The surface this binder covers is largely helical and rich in arginine, with an acidic patch on one side and a stretch of strand on the other. It belongs to a bifunctional (p)ppGpp synthetase/hydrolase from Pseudomonadota, and the sequence may be just one domain of that enzyme.

Target: VQWGEELNRRFDCRIRLLINNEKGILARVAAEIGESDGNITYVGMDEDDENMMTQLRFTIQVKDRVHLAHLIRNLRRVAGVNRVERERS

The starting antibody Fv, heavy and light: VH: EVQLEESGPELVRPGTSVKISCKASGYTFTFHDIGWVKQRPGHGFEWIGDILIGFDIVTNNEKFRGKAILTADTSSSTAYMQLSSLTSEDSAVYFCARGLMTNAEDDYWGQGTSVTVSS VL: DIVLTQAAFSNPVTLGASASISCRSSKSLVKLSTRNLLYWYLQKPGQSPQLLIYQASNRASGAPDRFSGSGSGTDFTLRISRVEAEDVGVYYCAQALDLPYTFGGGTKLEIK

The two are predicted to dock like this:
Amino acid sequence: VQWGEELNRRFDCRIRLLINNEKGILARVAAEIGESDGNITYVGMDEDDENMMTQLRFTIQVKDRVHLAHLIRNLRRVAGVNRVERERS
Amino acid sequence: EVQLEESGPELVRPGTSVKISCKASGYTFTFHDIGWVKQRPGHGFEWIGDILIGFDIVTNNEKFRGKAILTADTSSSTAYMQLSSLTSEDSAVYFCARGLMTNAEDDYWGQGTSVTVSS
Amino acid sequence: DIVLTQAAFSNPVTLGASASISCRSSKSLVKLSTRNLLYWYLQKPGQSPQLLIYQASNRASGAPDRFSGSGSGTDFTLRISRVEAEDVGVYYCAQALDLPYTFGGGTKLEIK
Repeated sequence: VQWGEELNRRFDCRIRLLINNEKGILARVAAEIGESDGNITYVGMDEDDENMMTQLRFTIQVKDRVHLAHLIRNLRRVAGVNRVERERS
Repeated sequence: EVQLEESGPELVRPGTSVKISCKASGYTFTFHDIGWVKQRPGHGFEWIGDILIGFDIVTNNEKFRGKAILTADTSSSTAYMQLSSLTSEDSAVYFCARGLMTNAEDDYWGQGTSVTVSS
Repeated sequence: DIVLTQAAFSNPVTLGASASISCRSSKSLVKLSTRNLLYWYLQKPGQSPQLLIYQASNRASGAPDRFSGSGSGTDFTLRISRVEAEDVGVYYCAQALDLPYTFGGGTKLEIK
């Protein structure tokens, strides 16, 4: 069993973050995802219609629901992250 | 204005169950978590667990697995905690909170629900 | 579980003086080399807790500027300058590094 079997044991989760438009925020968010053992497979950035805010979209591979909860809590602790939510396709 | 309103005090007998509600208002319920803590006189606070509403994920402190069941009803913006098989050790004040131990600018707490298990 | 240790009582202080409350962790609370996942809460008599300090040194928006937090790793201090009567209550530290999240036993602020 190889690379494909590990993907079958993992879950893709699409999340959207509403963040302050401030220096270094993207790097801090990415570092937290890595520290929480999330595997980032997609990153998107969109301007928010709300002033002074940016939306980050990630697709992250996680092991299970407990791992996802851990990652979400840690993301919500990053300075400048105002909201973390599940994105539906 | 963000508000969390808990249900009123409970006086219950050992071996029964109780369900505490935490009604949220002033924000989009599914965008946030609701956490629960227990406070006993002389014992400080214990973290029971939380529910990530929009992700539908419950995490329990293992000490409370089987004791506390956390649920939520998004149609009424209400979180619930059910305590089962009550003993005197479950007598405490129980708080719900949004933003517990985060970097969010503020946390928001319910007023607390007193549960008294009479012998 | 991470154990947070606080003395049950502060040294009594007069109004307008400074007070310090200590919290010691059984494990370093540093994450990503700079972030200490340590929180300070105040519970006034008959009230719900309120956040004063997040991540060791950041003042919550509702906390007066006379409150400050310091420390890193395992040793943390909450300092209150110019203590006022409304500051009476029990001060708790809490950690969010590892599950289960845990709280200190609380330190009651006494005013002489």

Positions run sequentially along each chain, and binder residues are marked heavy or light. Every structure and outcome here is a computer prediction, with nothing measured in a lab.

## Heavy 99

What happens to predicted affinity with G to D at heavy position 99? It rises, and this candidate becomes the working design.

Neither residue makes steady contact with the target, so the contacts do not explain the gain. Aspartate might restrain the heavy CDR3 loop or add favorable charge near a basic surface.

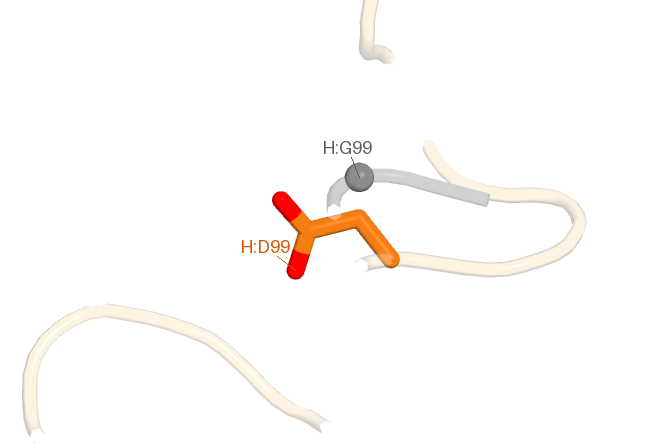
G to D at heavy position 99, with no target residue near enough to draw; close-ups show old side chains in gray, new ones in orange and target residues in blue. The close-ups each come from a single predicted structure, whose polar contacts are dashed; the text counts only contacts that most of the models share.

## Heavy 33 and light 31

Do D to N at heavy position 33 and K to R at light position 31 help, hurt or make no difference? They are predicted to help, and both join the working design.

Heavy D33 only grazes target R73 and R76, whereas N33 hydrogen-bonds to R76. Light R31 keeps the lysine's salt bridge to target E32 and its contacts with E35 and N74, and adds a hydrogen bond to S36. Arginine's broad tip can serve several partners at once, though this candidate alone cannot divide the credit.

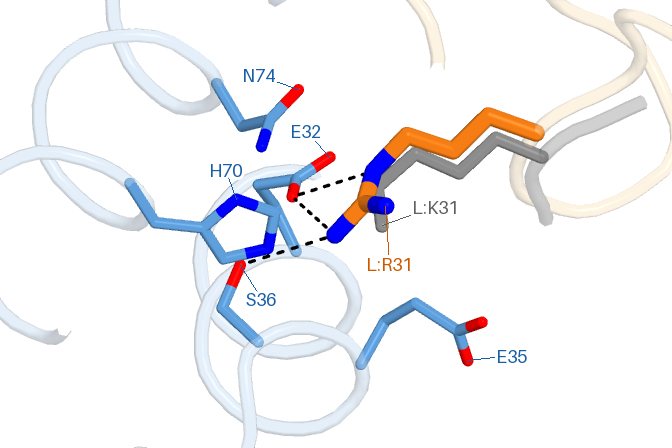
K to R at light position 31, with target E32, E35, S36, H70 and N74.

## Heavy 33

Would N to D at heavy position 33 make a stronger or weaker binder? Neither: predicted binding is comparable, and N33 stays.

The hydrogen bond to target R76 becomes a salt bridge. Elsewhere, heavy F55 and D56 gain backbone hydrogen bonds to target R65, while heavy L52 loses contact with R73. Since restoring aspartate costs nothing evident, light R31 probably supplied the previous gain.

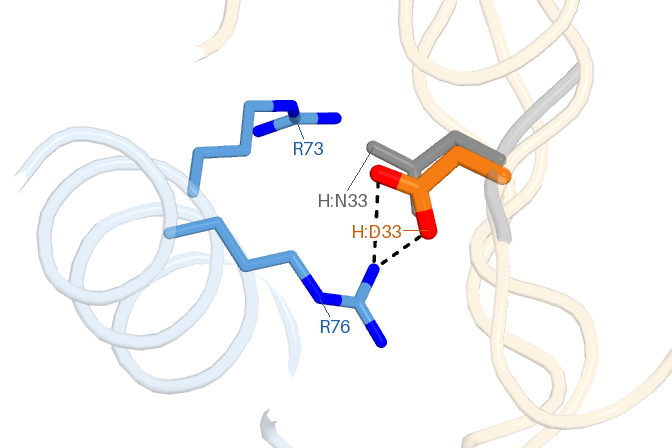
N to D at heavy position 33, with target R73 and R76.

## Light 97

Is L to I at light position 97 expected to keep, gain or lose binding? It is likely to keep it, and the working design is unchanged.

Neither side chain touches the target steadily, so exchanging these similar hydrophobic residues plausibly goes unnoticed at the interface.

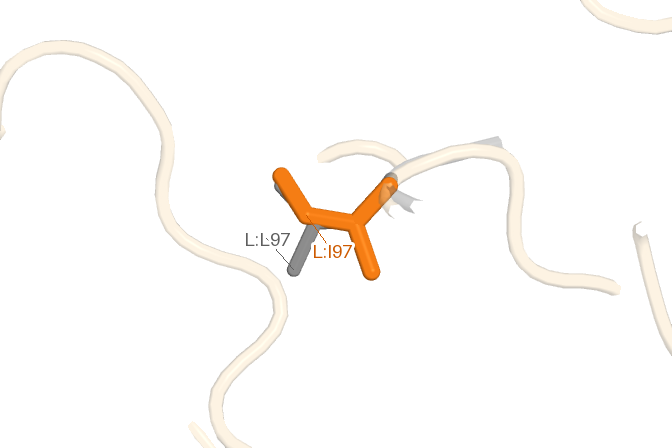
L to I at light position 97, with no target residue near enough to draw.

## Heavy 104

After A to S at heavy position 104, how well is the antibody predicted to bind? About as well as before, so alanine stays.

Like alanine, serine has no lasting contact with the target, and its hydroxyl finds no partner there. A backbone hydrogen bond appears between heavy D56 and target R65, without evident benefit.

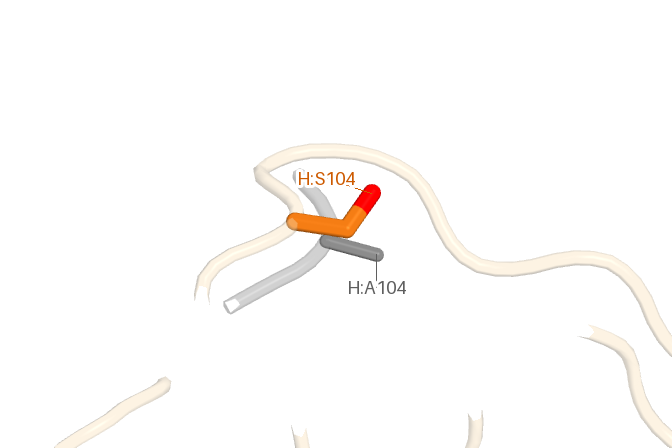
A to S at heavy position 104, with no target residue near enough to draw.

## Light 39

Does modelled binding get worse or better with Y to W at light position 39? Most likely neither, and tyrosine remains.

Both rings merely brush target R77, so the larger one adds no useful contact. Light L37 loses its contact with R77, while the heavy D56 backbone bond to target R65 appears.

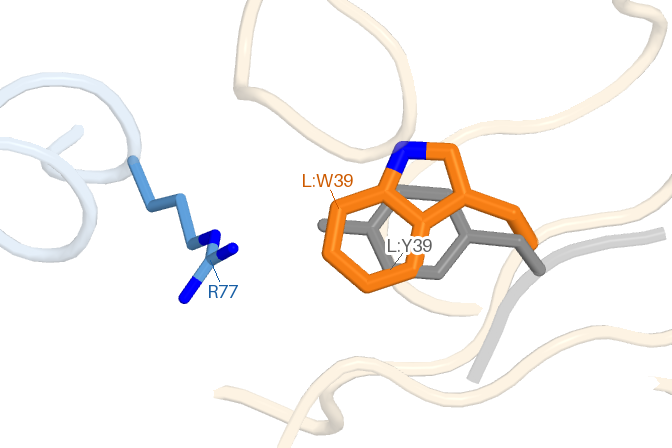
Y to W at light position 39, with target R77.

## Light 35

What does R to K at light position 35 do to predicted affinity? It holds steady, and the working design keeps arginine.

Either residue forms a salt bridge with target E32, suggesting that positive charge is enough here. The backbone hydrogen bond from light A96 to target R77 disappears at no apparent cost.

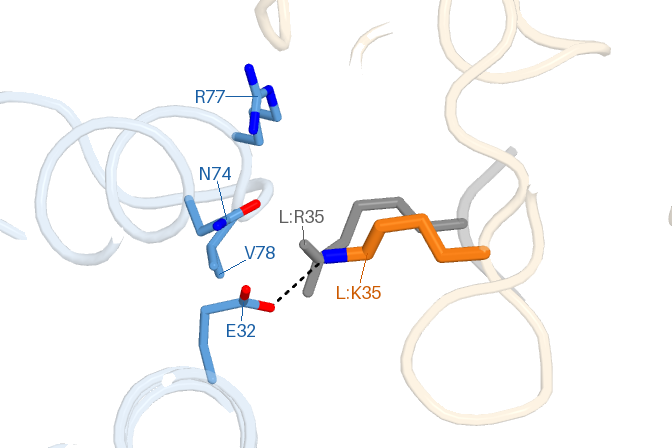
R to K at light position 35, with target E32, N74, R77 and V78.

## Heavy 32

Is H to D at heavy position 32 helpful, harmful or neutral? Neutral, by prediction, so histidine stays.

Aspartate could in principle pair with target R76, but like histidine it only skims that residue. Light R31 also loses contact with target E35. An opposite charge nearby does not guarantee a salt bridge.

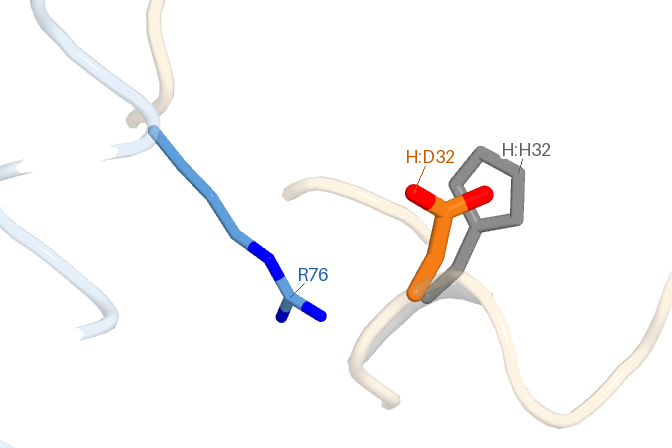
H to D at heavy position 32, with target R76.

## Light 32 and 39

With L to N at light position 32 and Y to L at light position 39, is the binder stronger or weaker? Weaker in the prediction, and both changes are dropped.

Light L32 rests against target A31, E32 and E35. Asparagine hydrogen-bonds to E32 and still meets E35, but gives up A31. Light L39 loses the tyrosine's faint contact with target R77. Light R31 also lets go of target E35, and light L37 of R77. Lost nonpolar cover may outweigh the new bond, but either change could be responsible.

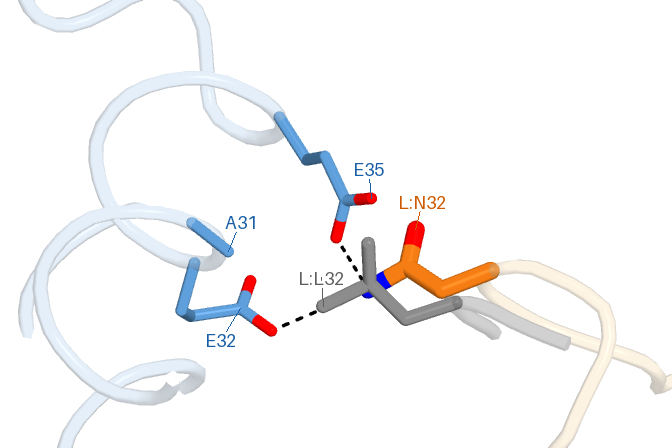
L to N at light position 32, with target A31, E32 and E35.

## Heavy 50 and 54

Should D to W at heavy position 50 and G to E at heavy position 54 keep, gain or lose binding? They are expected to lose a great deal, and neither is kept.

Heavy D50 forms a salt bridge with target R73, while heavy G54 lies at the fringe of target R86 and R88. The candidate cannot be placed reliably on the target, so its new contacts are unknown. Tryptophan removes a charge partner and adds bulk, while glutamate may crowd a turn suited to glycine. Either could disrupt the fit.

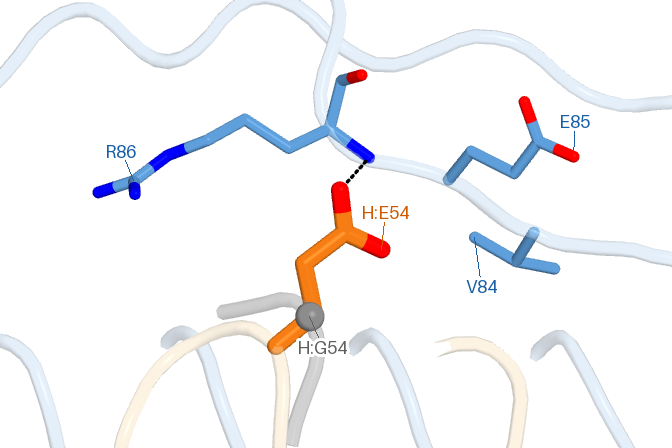
G to E at heavy position 54, with target V84, E85 and R86.

## Light 32 and 101

How does the antibody bind after L to I at light position 32 and Y to F at light position 101? Probably as well as before, by prediction, and the working design stands.

Light I32 keeps contact with target E32 and E35 but not A31. Light F101 still lies against target R73, but loses the tyrosine's hydrogen bond to R77. Both the A31 contact and the hydroxyl therefore seem dispensable.

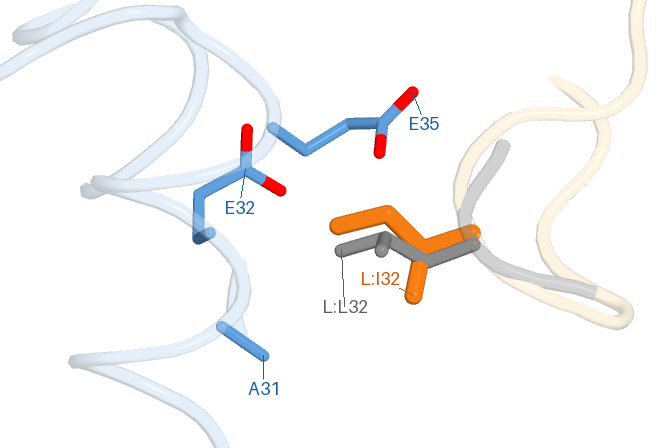
L to I at light position 32, with target A31, E32 and E35.

## Heavy 55 and light 32

Is predicted binding worse or better with F to Y at heavy position 55 and L to I at light position 32? Far worse, so both are set aside.

Heavy F55 nestles against target I15, I72, E85 and R86. Tyrosine loses I15 and hydrogen-bonds to the backbone of V84, E85 and R86. Light I32 again gives up target A31, and light R31 loses N74.

Because light I32 was tolerated in the previous pair, tyrosine is the likelier cause. Its hydroxyl may pull the ring from a hydrophobic seat, a cost the new bonds do not repay.

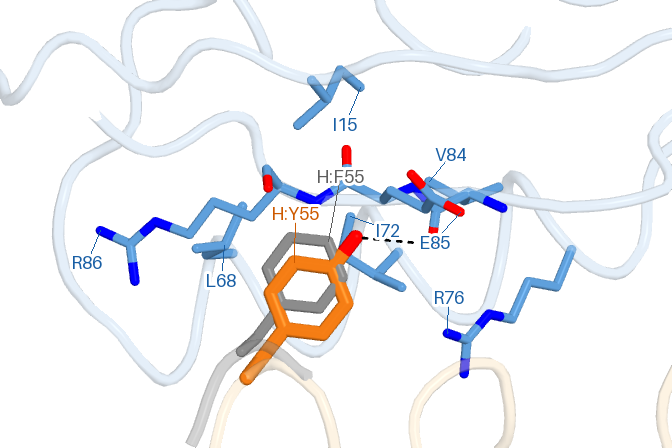
F to Y at heavy position 55, with target I15, L68, I72, R76, V84, E85 and R86.

## Heavy 31 and 59

Where does predicted affinity go with F to M at heavy position 31 and T to S at heavy position 59? It stays level, and neither change is adopted.

Heavy M31 keeps the backbone hydrogen bond to target R76, while its side chain meets E85 instead of R83. Heavy S59 preserves the hydrogen bond to target R73. Methionine retains the backbone and serine the hydroxyl, which may be all these bonds need.

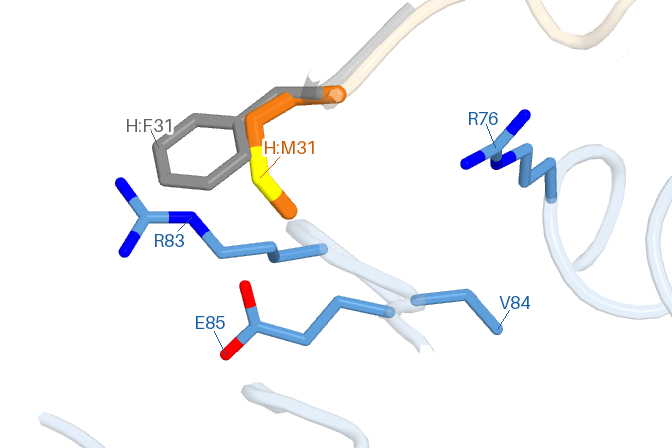
F to M at heavy position 31, with target R76, R83, V84 and E85.

## Light 39 and 101

Do Y to S at light position 39 and Y to A at light position 101 help or hurt? They are predicted to hurt, and both tyrosines stay.

Light S39 no longer reaches target R77, and light A101 loses both R73 and R77. Heavy N103 and light Q55 also release R77, although heavy T102 gains a backbone bond to it. Light R31 loses target N74. Removing both rings probably leaves the arginines poorly supported, but their separate roles are unresolved.

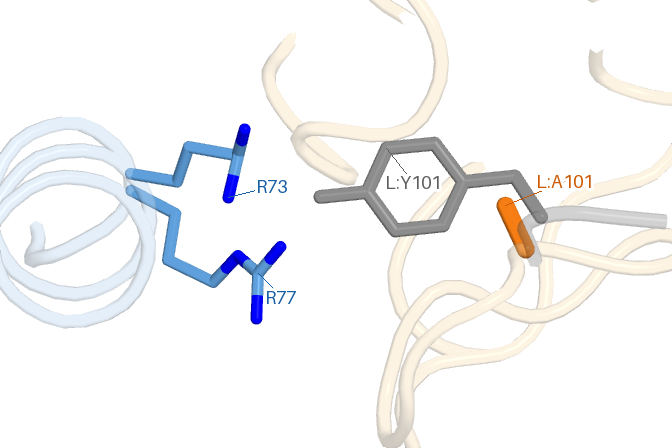
Y to A at light position 101, with target R73 and R77.

## Heavy 31 and light 101

Would F to E at heavy position 31 and Y to W at light position 101 strengthen or weaken binding? Neither, in the prediction, so the working design holds.

Heavy E31 keeps the backbone bond to target R76 and the contact with R83. It adds a salt bridge to R83, perhaps offset by the like charge of nearby target E85. Light W101 still covers target R73 but forms no hydrogen bond to R77, and light A96 loses its own.

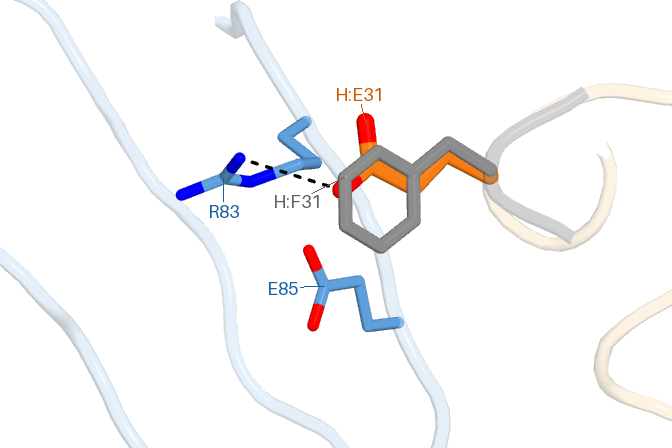
F to E at heavy position 31, with target R83 and E85.

## What this target wants

The best design carries G to D at heavy position 99, D to N at heavy position 33 and K to R at light position 31. It is predicted to bind far better than the start, with a confidently modelled interface.

Final sequences: VH: EVQLEESGPELVRPGTSVKISCKASGYTFTFHNIGWVKQRPGHGFEWIGDILIGFDIVTNNEKFRGKAILTADTSSSTAYMQLSSLTSEDSAVYFCARDLMTNAEDDYWGQGTSVTVSS VL: DIVLTQAAFSNPVTLGASASISCRSSKSLVRLSTRNLLYWYLQKPGQSPQLLIYQASNRASGAPDRFSGSGSGTDFTLRISRVEAEDVGVYYCAQALDLPYTFGGGTKLEIK

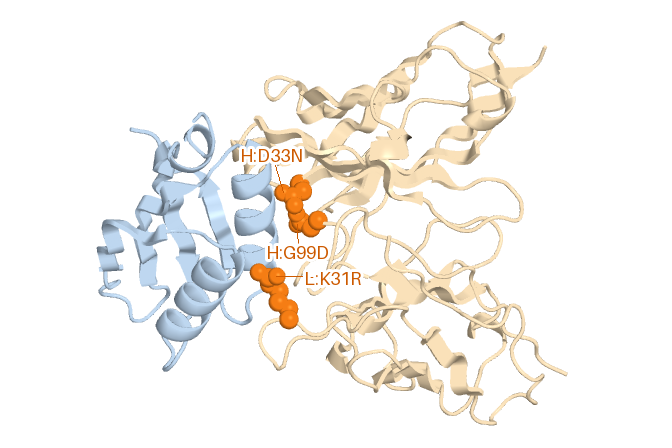
The final complex, with the target in pale blue, the binder in pale orange and the changed side chains as orange spheres.

At the target's acidic patch, the predictions favor arginine at light 31, a positive charge at light 35 and leucine or isoleucine at light 32. Around target R73 and R77, they favor an acid at heavy 50, a small hydroxyl at heavy 59 and an aromatic ring at light 101, with another at light 39. Phenylalanine at heavy 55 suits target I15 and I72, alongside the hydrophobic heavy L52 and I57. Aspartate is preferred to glycine at heavy 99 despite making no steady contact, while heavy 31 and 33 allow some variety.

The predictions argue against tyrosine at heavy 55, tryptophan at heavy 50 together with glutamate at heavy 54, and losing the light 39 ring along with either the light 101 ring or the hydrophobic side chain at light 32. They favor preserving nonpolar fit over trading it for extra hydrogen bonds.